Designing a nanobody against a glutaredoxin domain-containing protein

Our starting design is a 114-residue nanobody with no reliably modelled position on its target, a glutaredoxin domain-containing protein from unclassified Autographiviridae. All structures and binding effects here are computed predictions, not experimental findings.

Target: MNVFTVITSDSCGWCHKAMDLLKDAGLDYRIIPIGNKPWLKTTLSMADISTVPQVFRPDGELIGGYEQLRVYLGRH

Starting nanobody: QVQLQESGGGLVQAGGSLRLSCAASGSLSSLVFFGWYRQAPGKQREFVAISFLGREHYAGSVKGRFTISRDNAKNTVYLQMNSLEPEDTAVYYCNVKNWLGQYWGQGTQVTVSA

This is the structural model for those sequences.
């Protein structure tokens, strides 16, 4: 499956920009809102990941936030 | 649908070592988080170790003594437990998560005698 995962929160402008990058690139993605998944927020914080958006490749590897996604898509 | 089976528990003297295994089967393609929790009698289940995104994190009480690892070819997660103490006595549970939910094993008993 070639589906990206975007971790989001409510009222997140950079999350929308990340989604727009994926949409404009013609890539499929799923949205995982962190606000209704406290276990996920806790787990990400344990790995020093405390900001949204966070974008993951379909294979599970972390790309990062908006800027990291923009650079990633420019190479690919 | 993920099924988890823990093994490797048992009775060991203080200072000893055990290696726990957790074999996963079923629909495994989206699993992201692999971890171990434990529950001593009369206490709440507590975090022991987790692995995700190439990173590993441990509870303070086990850091330096316990190591989580996995073998992706066998879909198996391990917990190497060294320098065991009586306080480590508990039922140990394997836990795996994807982005949507989580799965638990049935648990394996670890007993550390003084």
């Amino acid at each position: 499956m070639n589906v990206f995962t975007v971790i989001t929160s409510d009222s997140c402008g950079w999350c929308h920009k990340a989604m727009d990058l994926l949409k404009d690139a013609g890539l499929d993605y799923r949205i995982i809102p962190i606000g209704n998944k406290p276990w996920l927020k806790t787990t990400l914080s344990m790995a020093d990941i405390s900001t949204v958006p966070q974008v993951f490749r379909p294979d599970g590897e972390l790309i990062g936030g908006y800027e990291q996604l923009r650079v990633y898509l420019g190479r690919h | 649908q993920v099924q988890l089976q823990e093994s490797g528990g048992g009775l060991v003297q203080a200072g000893g070592s055990l290696r726990l295994s957790c074999a996963a089967s079923g629909s495994l393609s989206s699993l992201v988080f692999f971890g171990w929790y434990r529950q001593a009698p009369g206490k709440q289940r507590e975090f022991v170790a987790i692995s995700f995104l190439g990173r590993e994190h441990y509870a303070g009480s086990v850091k330096g003594r316990f190591t989580i690892s996995r073998d992706n070819a066998k879909n198996t997660v391990y917990l190497q437990m060294n320098s065991l103490e009586p306080e480590d006595t508990a039922v140990y549970y394997c836990n795996v998560k994807n982005w949507l939910g989580q799965y638990w094993g049935q648990g394996t008993q670890v007993t550390v005698s003084a």

Numbering runs sequentially along each chain, without an antibody scheme. Each design mutates the incumbent, the best nanobody so far.

1. Problem: Hypothetically, would leucine 53 to tyrosine, in CDR2 and without established contacts, make predicted binding worse or better? Solution: Neither, so the starting design remains the incumbent. With the larger aromatic side chain, the nanobody's placement is still uncertain.

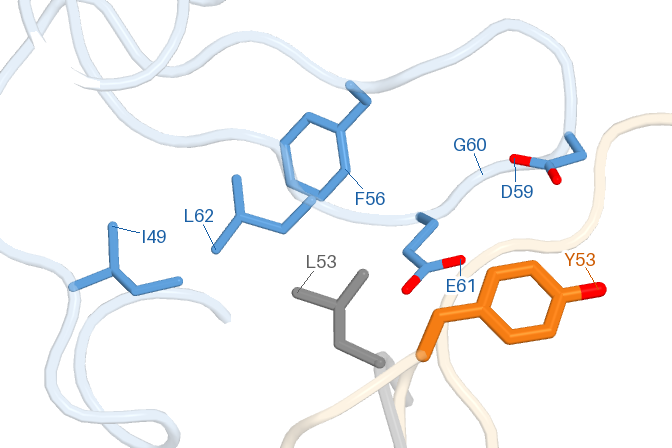
Leucine 53 to tyrosine near target Phe56 and Leu62, with the old side chain gray, the new one orange and target residues blue. In every panel, a dashed line is a polar contact in that particular model; some don't hold up in repeat predictions, and the text doesn't count them.

2. Problem: Are isoleucine 50 to leucine in CDR2 and glycine 101 to arginine in CDR3, both without established contacts, harmful or helpful to the modelled complex? Solution: Helpful, and this design becomes the incumbent. A credible pose appears, with Leu50 against target Thr43, in a helix, and Arg101 grazing target Trp39. Leucine's different branching may fit the helix better, but neither mutation can take sole credit.

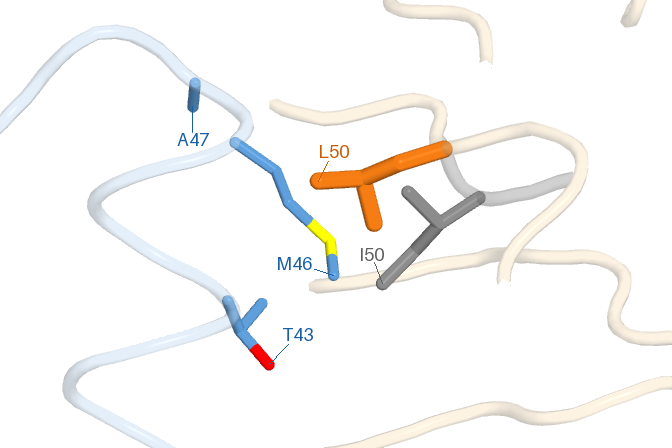
Isoleucine 50 to leucine near target Thr43, Met46 and Ala47.

3. Problem: Binder Phe52 rests on target Leu44, Ala47, Ile49 and Phe56, and binder Leu53 on target Phe56 and Leu62. Do phenylalanine 52 to proline and leucine 53 to asparagine weaken predicted binding? Solution: Yes, they do. The pose becomes uncertain, plausibly because a hydrophobic patch loses its aromatic partner, though the two effects are entangled.

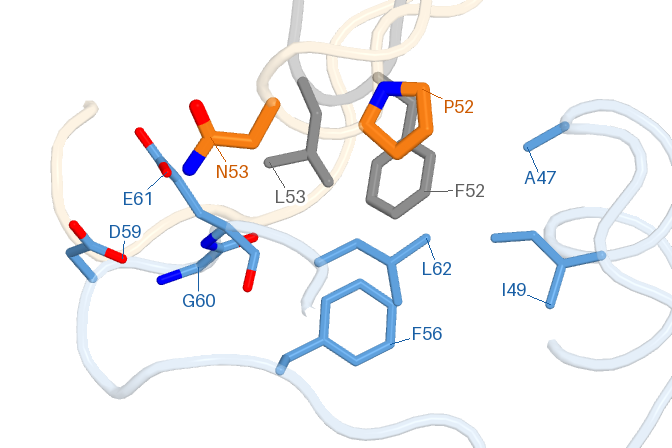
Phenylalanine 52 to proline and leucine 53 to asparagine near target Ile49, Phe56 and Leu62.

4. Problem: How does phenylalanine 52 to valine alone, over that same patch, compare with the incumbent in predicted affinity? Solution: It falls short. No dependable pose remains. Valine is hydrophobic too, so the ring's reach and breadth probably matter.

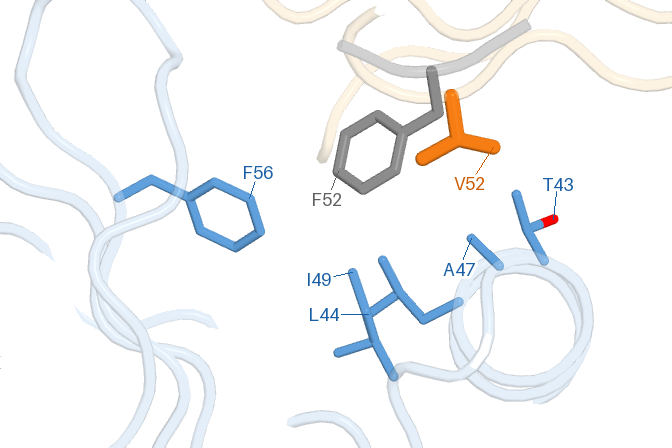
Phenylalanine 52 to valine near target Leu44, Ala47, Ile49 and Phe56.

5. Problem: Binder Arg55 brushes target Asp48, while Trp99 in CDR3 covers target Thr5, Ile7, Ile32, Leu40 and Phe56. Do arginine 55 to lysine and tryptophan 99 to serine weaken the computed interaction? Solution: Yes, greatly. The placement becomes unreliable. Small, polar serine may suit this largely nonpolar surface poorly, although lysine could share the blame.

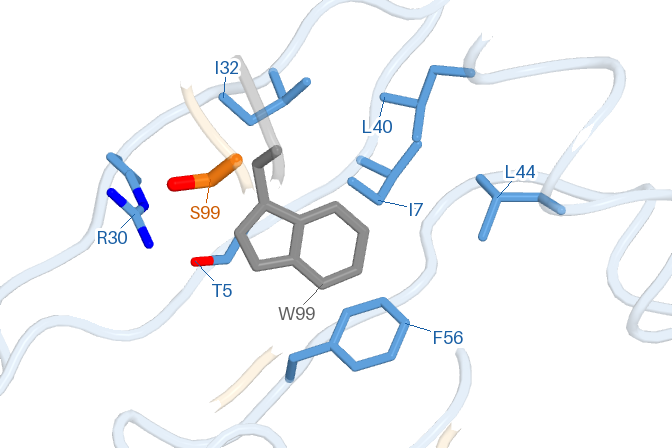
Tryptophan 99 to serine, overlaid on the earlier pose, near target Ile7, Ile32 and Phe56.

6. Problem: His57 in CDR2 lies against target Met46 and Ala47, hydrogen bonding to the former's backbone. True or false: histidine 57 to asparagine would outperform the incumbent in predicted binding. Solution: False, it would underperform. The pose is no longer well defined. Asparagine can hydrogen bond, but may lack the ring's reach and packing surface.

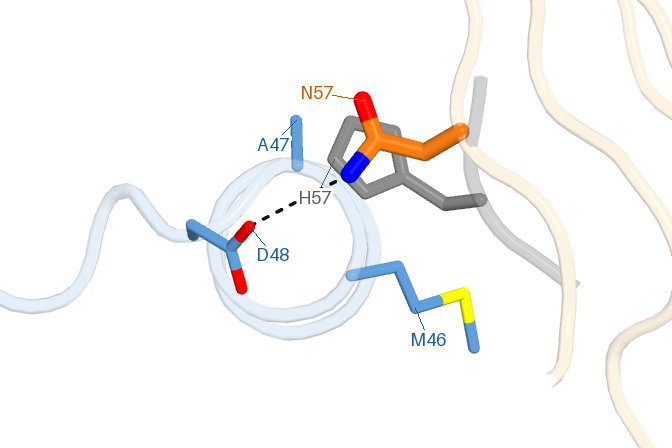
Histidine 57 to asparagine near target Met46, Ala47 and Asp48.

7. Problem: Phe33 in CDR1 meets target Leu40, Thr43 and Leu44, beside the patch under binder Phe52. Would phenylalanine 33 to arginine with phenylalanine 52 to glycine make expected binding worse or better? Solution: Far worse. No clear placement survives. Removing two rings and bringing a charge toward nonpolar residues probably undermines the interface, in shares we cannot separate.

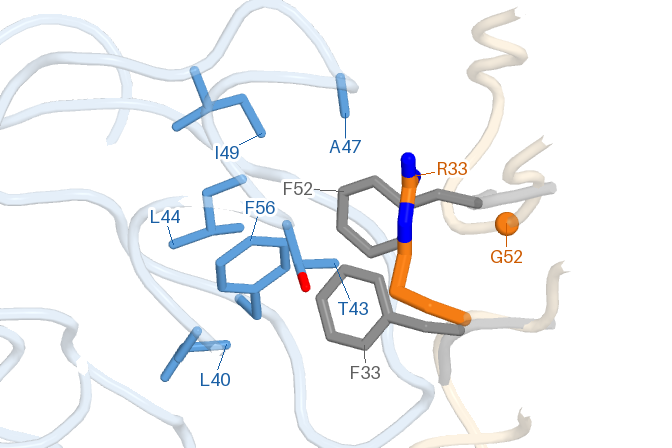
Phenylalanine 33 to arginine and phenylalanine 52 to glycine, overlaid on the earlier pose, near target Leu40, Leu44 and Phe56.

8. Problem: Leu31 in CDR1 has no lasting target contact. Is leucine 31 to isoleucine harmful or helpful to the modelled complex? Solution: Roughly neutral, so the incumbent stays. Ile31 also finds no steady partner, which probably explains the tie, though binder Leu50 gains contact with target Met46.

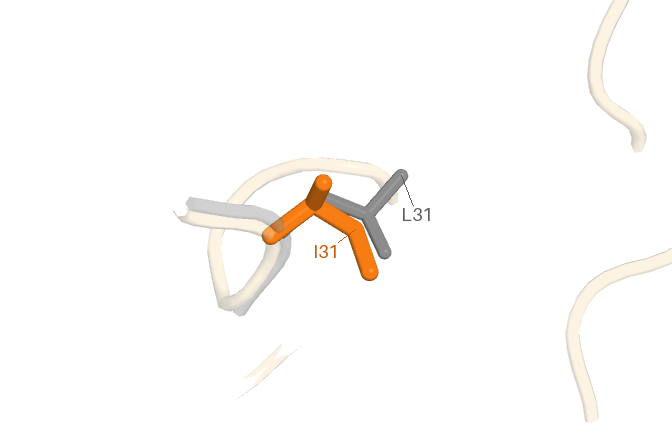
Leucine 31 to isoleucine, with no target residue close enough to draw.

9. Problem: Binder Trp99 spans the surface around target Ile7 and Phe56, and binder Gln102 skims target Trp39. Do tryptophan 99 to methionine and glutamine 102 to tryptophan weaken predicted binding? Solution: Yes, severely. The pose becomes doubtful. A flexible chain replacing a rigid ring, added bulk at 102, or both may unsettle CDR3.

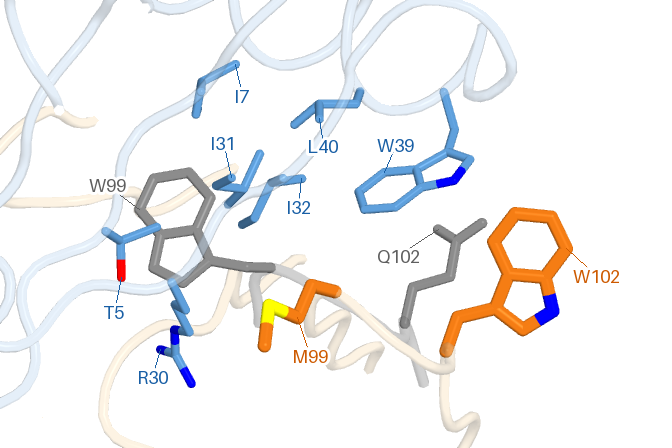
Tryptophan 99 to methionine and glutamine 102 to tryptophan near target Ile7, Ile32 and Trp39.

10. Problem: Lys97 in CDR3 leans on target Trp39 and Thr43. How does lysine 97 to phenylalanine compare with the incumbent in predicted affinity? Solution: It matches closely and is not kept. Phe97 retains only target Trp39. Binder Phe33 trades target Leu40 and Leu44 for Trp39, and binder Phe52 trades target Phe56 for Thr43, so gains and losses may cancel.

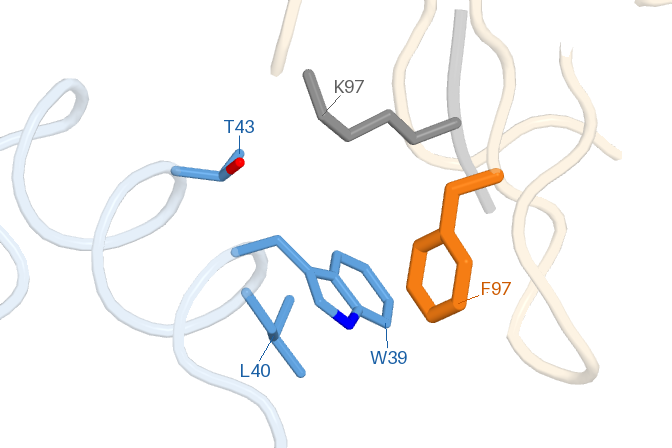
Lysine 97 to phenylalanine near target Trp39, Leu40 and Thr43.

11. Problem: Does lysine 97 to alanine, again facing target Trp39 and Thr43, weaken the computed interaction? Solution: No, it is predicted to tighten, giving a new incumbent. Ala97 still touches target Trp39, and binder Leu50 adds target Met46. Perhaps alanine removes a poorly accommodated charge without displacing its neighbours as phenylalanine seems to.

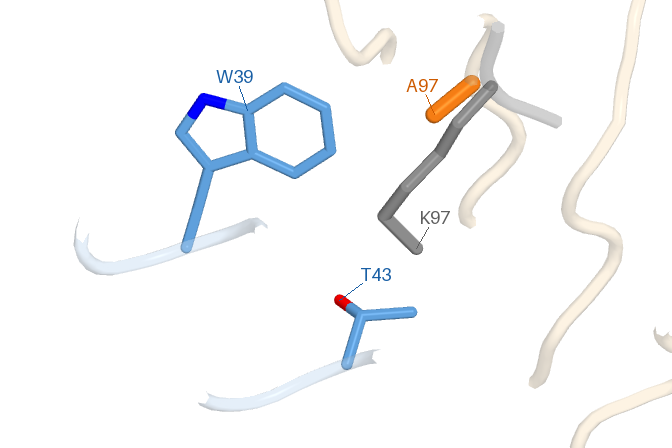
Lysine 97 to alanine near target Trp39 and Thr43.

12. Problem: Binder Leu53 now contacts target Phe56, Gly60 and Leu62, while binder Leu100 only grazes target Ile32, Lys37 and Trp39. True or false: leucine 53 to asparagine with leucine 100 to phenylalanine would outperform the incumbent in predicted binding. Solution: True, and both are carried forward. Asn53 hydrogen bonds to the backbone of target Leu62, and Phe100 settles against target Ile32. Either could supply the gain, which also suggests that proline is the main liability in design 3.

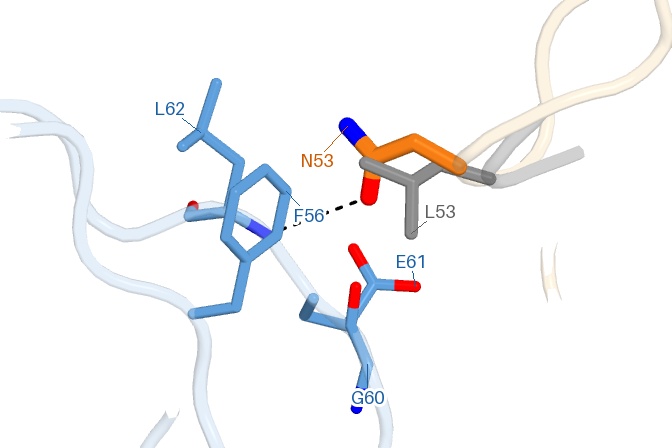
Leucine 53 to asparagine near target Phe56, Gly60 and Leu62.

13. Problem: Binder Gly54 has no regular partner, and binder Gln102 now rests on target Trp39. Would glycine 54 to alanine with glutamine 102 to proline make expected binding worse or better? Solution: Neither, so the incumbent stands. Ala54 stays unengaged, Pro102 keeps target Trp39, and binder Phe33 also reaches that ring. The largely preserved contacts may explain the tie.

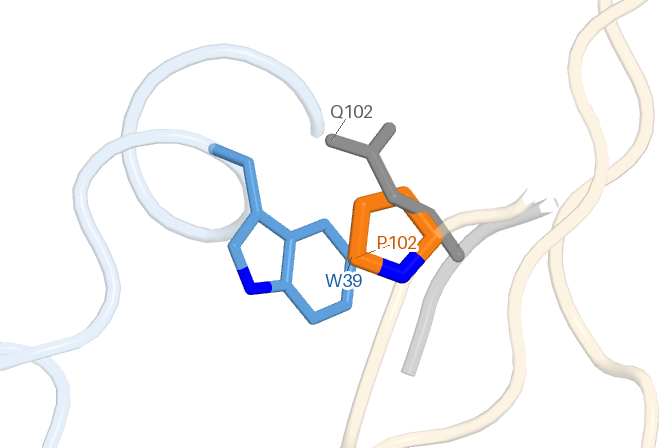
Glutamine 102 to proline near target Trp39.

14. Problem: Binder Trp99 still covers target Thr5, Ile7, Ile32, Leu40 and Phe56. Is tryptophan 99 to proline harmful or helpful to the modelled complex? Solution: Helpful, and this design takes over. Pro99 keeps only target Phe56. Binder Val32 gains target Gly60, and binder Phe52 and Asn53 pack against target Leu62, giving up target Leu44 and the backbone hydrogen bond, respectively. Contacts alone do not explain the gain. Proline may stiffen CDR3 usefully, as serine and methionine would not, though those come with second mutations on an earlier incumbent.

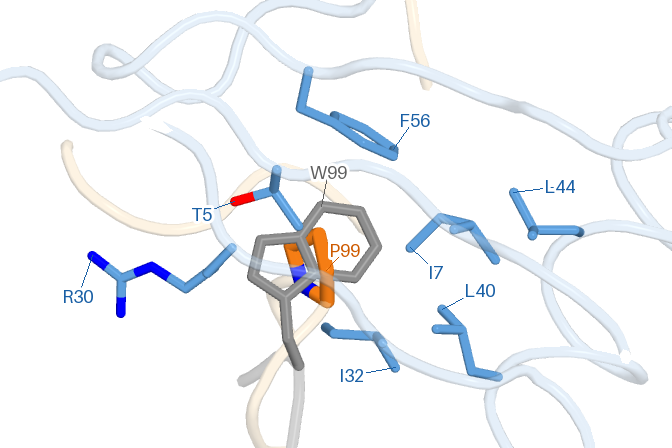
Tryptophan 99 to proline near target Ile7, Ile32, Leu40 and Phe56.

15. Problem: Binder Leu50 sits against target Thr43, Met46 and Ala47. Does leucine 50 to lysine weaken predicted binding? Solution: Yes, sharply. Lys50 keeps the first two partners but loses Ala47. Binder Phe33 gains target Phe56, binder Phe52 regains target Leu44, and binder Arg55 hydrogen bonds to target Ala47's backbone. The cost of burying a charge against this mostly nonpolar helix probably outweighs those additions.

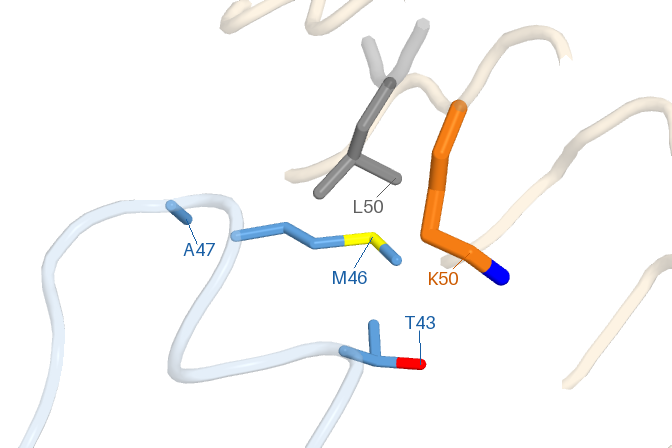
Leucine 50 to lysine near target Thr43, Met46 and Ala47.

16. Problem: Binder Gln102 lies against target Trp39. How does glutamine 102 to tryptophan alone compare with the incumbent in predicted affinity? Solution: It falls short. Trp102 keeps that contact and binder Pro99 gains target Leu40, but the backbone of binder Phe100 loses its hydrogen bond to target Lys37. The bulky ring may nudge CDR3 out of position.

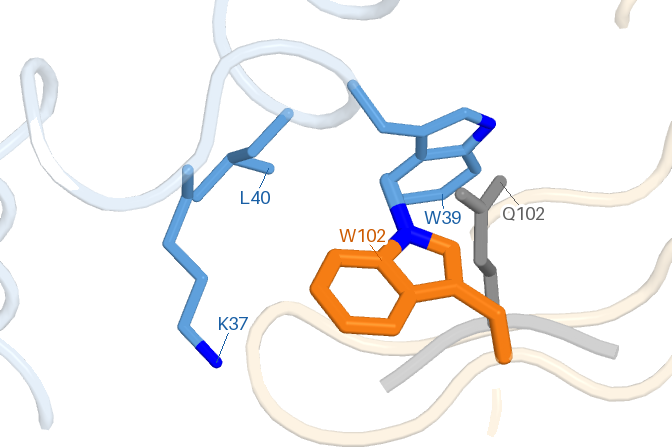
Glutamine 102 to tryptophan near target Lys37, Trp39 and Leu40.

The overall best is design 14, carrying Leu50, Asn53, Ala97, Pro99, Phe100 and Arg101. It is predicted to bind far better than the start, with a confidently modelled interface.

Final nanobody: QVQLQESGGGLVQAGGSLRLSCAASGSLSSLVFFGWYRQAPGKQREFVALSFNGREHYAGSVKGRFTISRDNAKNTVYLQMNSLEPEDTAVYYCNVANPFRQYWGQGTQVTVSA

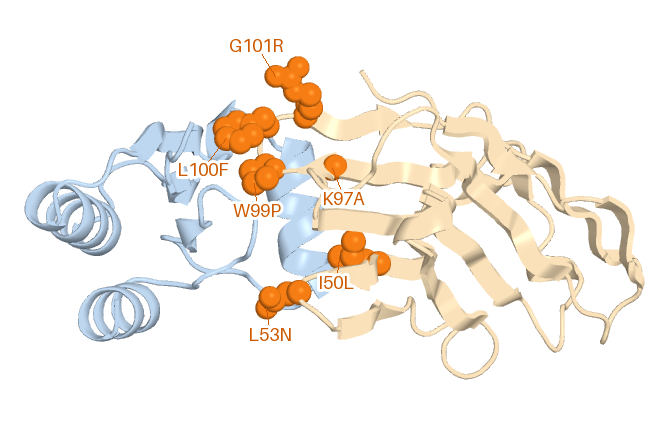
The final complex, with the target pale blue, the binder pale orange and side chains that differ from the start as orange spheres.

What does this target want? The predictions favor hydrophobic and ring-shaped side chains along its helical face: binder Phe33 on target Leu40, Thr43 and Leu44, and binder Leu50, His57 and framework Phe47 around target Met46. They favor an aromatic residue at binder 52, spanning target Ala47, Ile49, Phe56 and Leu62, while accepting polar Asn53 beside it. In CDR3 they favor small Ala97 against target Trp39, rigid Pro99 against target Phe56, and possibly aromatic Phe100, which lies on target Thr5, Arg30 and Ile32 and hydrogen bonds through its backbone to target Lys37.

They disfavor lysine at binder 50, smaller replacements for the rings at 52 and 57, and tryptophan at 102. Across this surface, suitable shape and chemistry appear to matter more than simply adding contacts.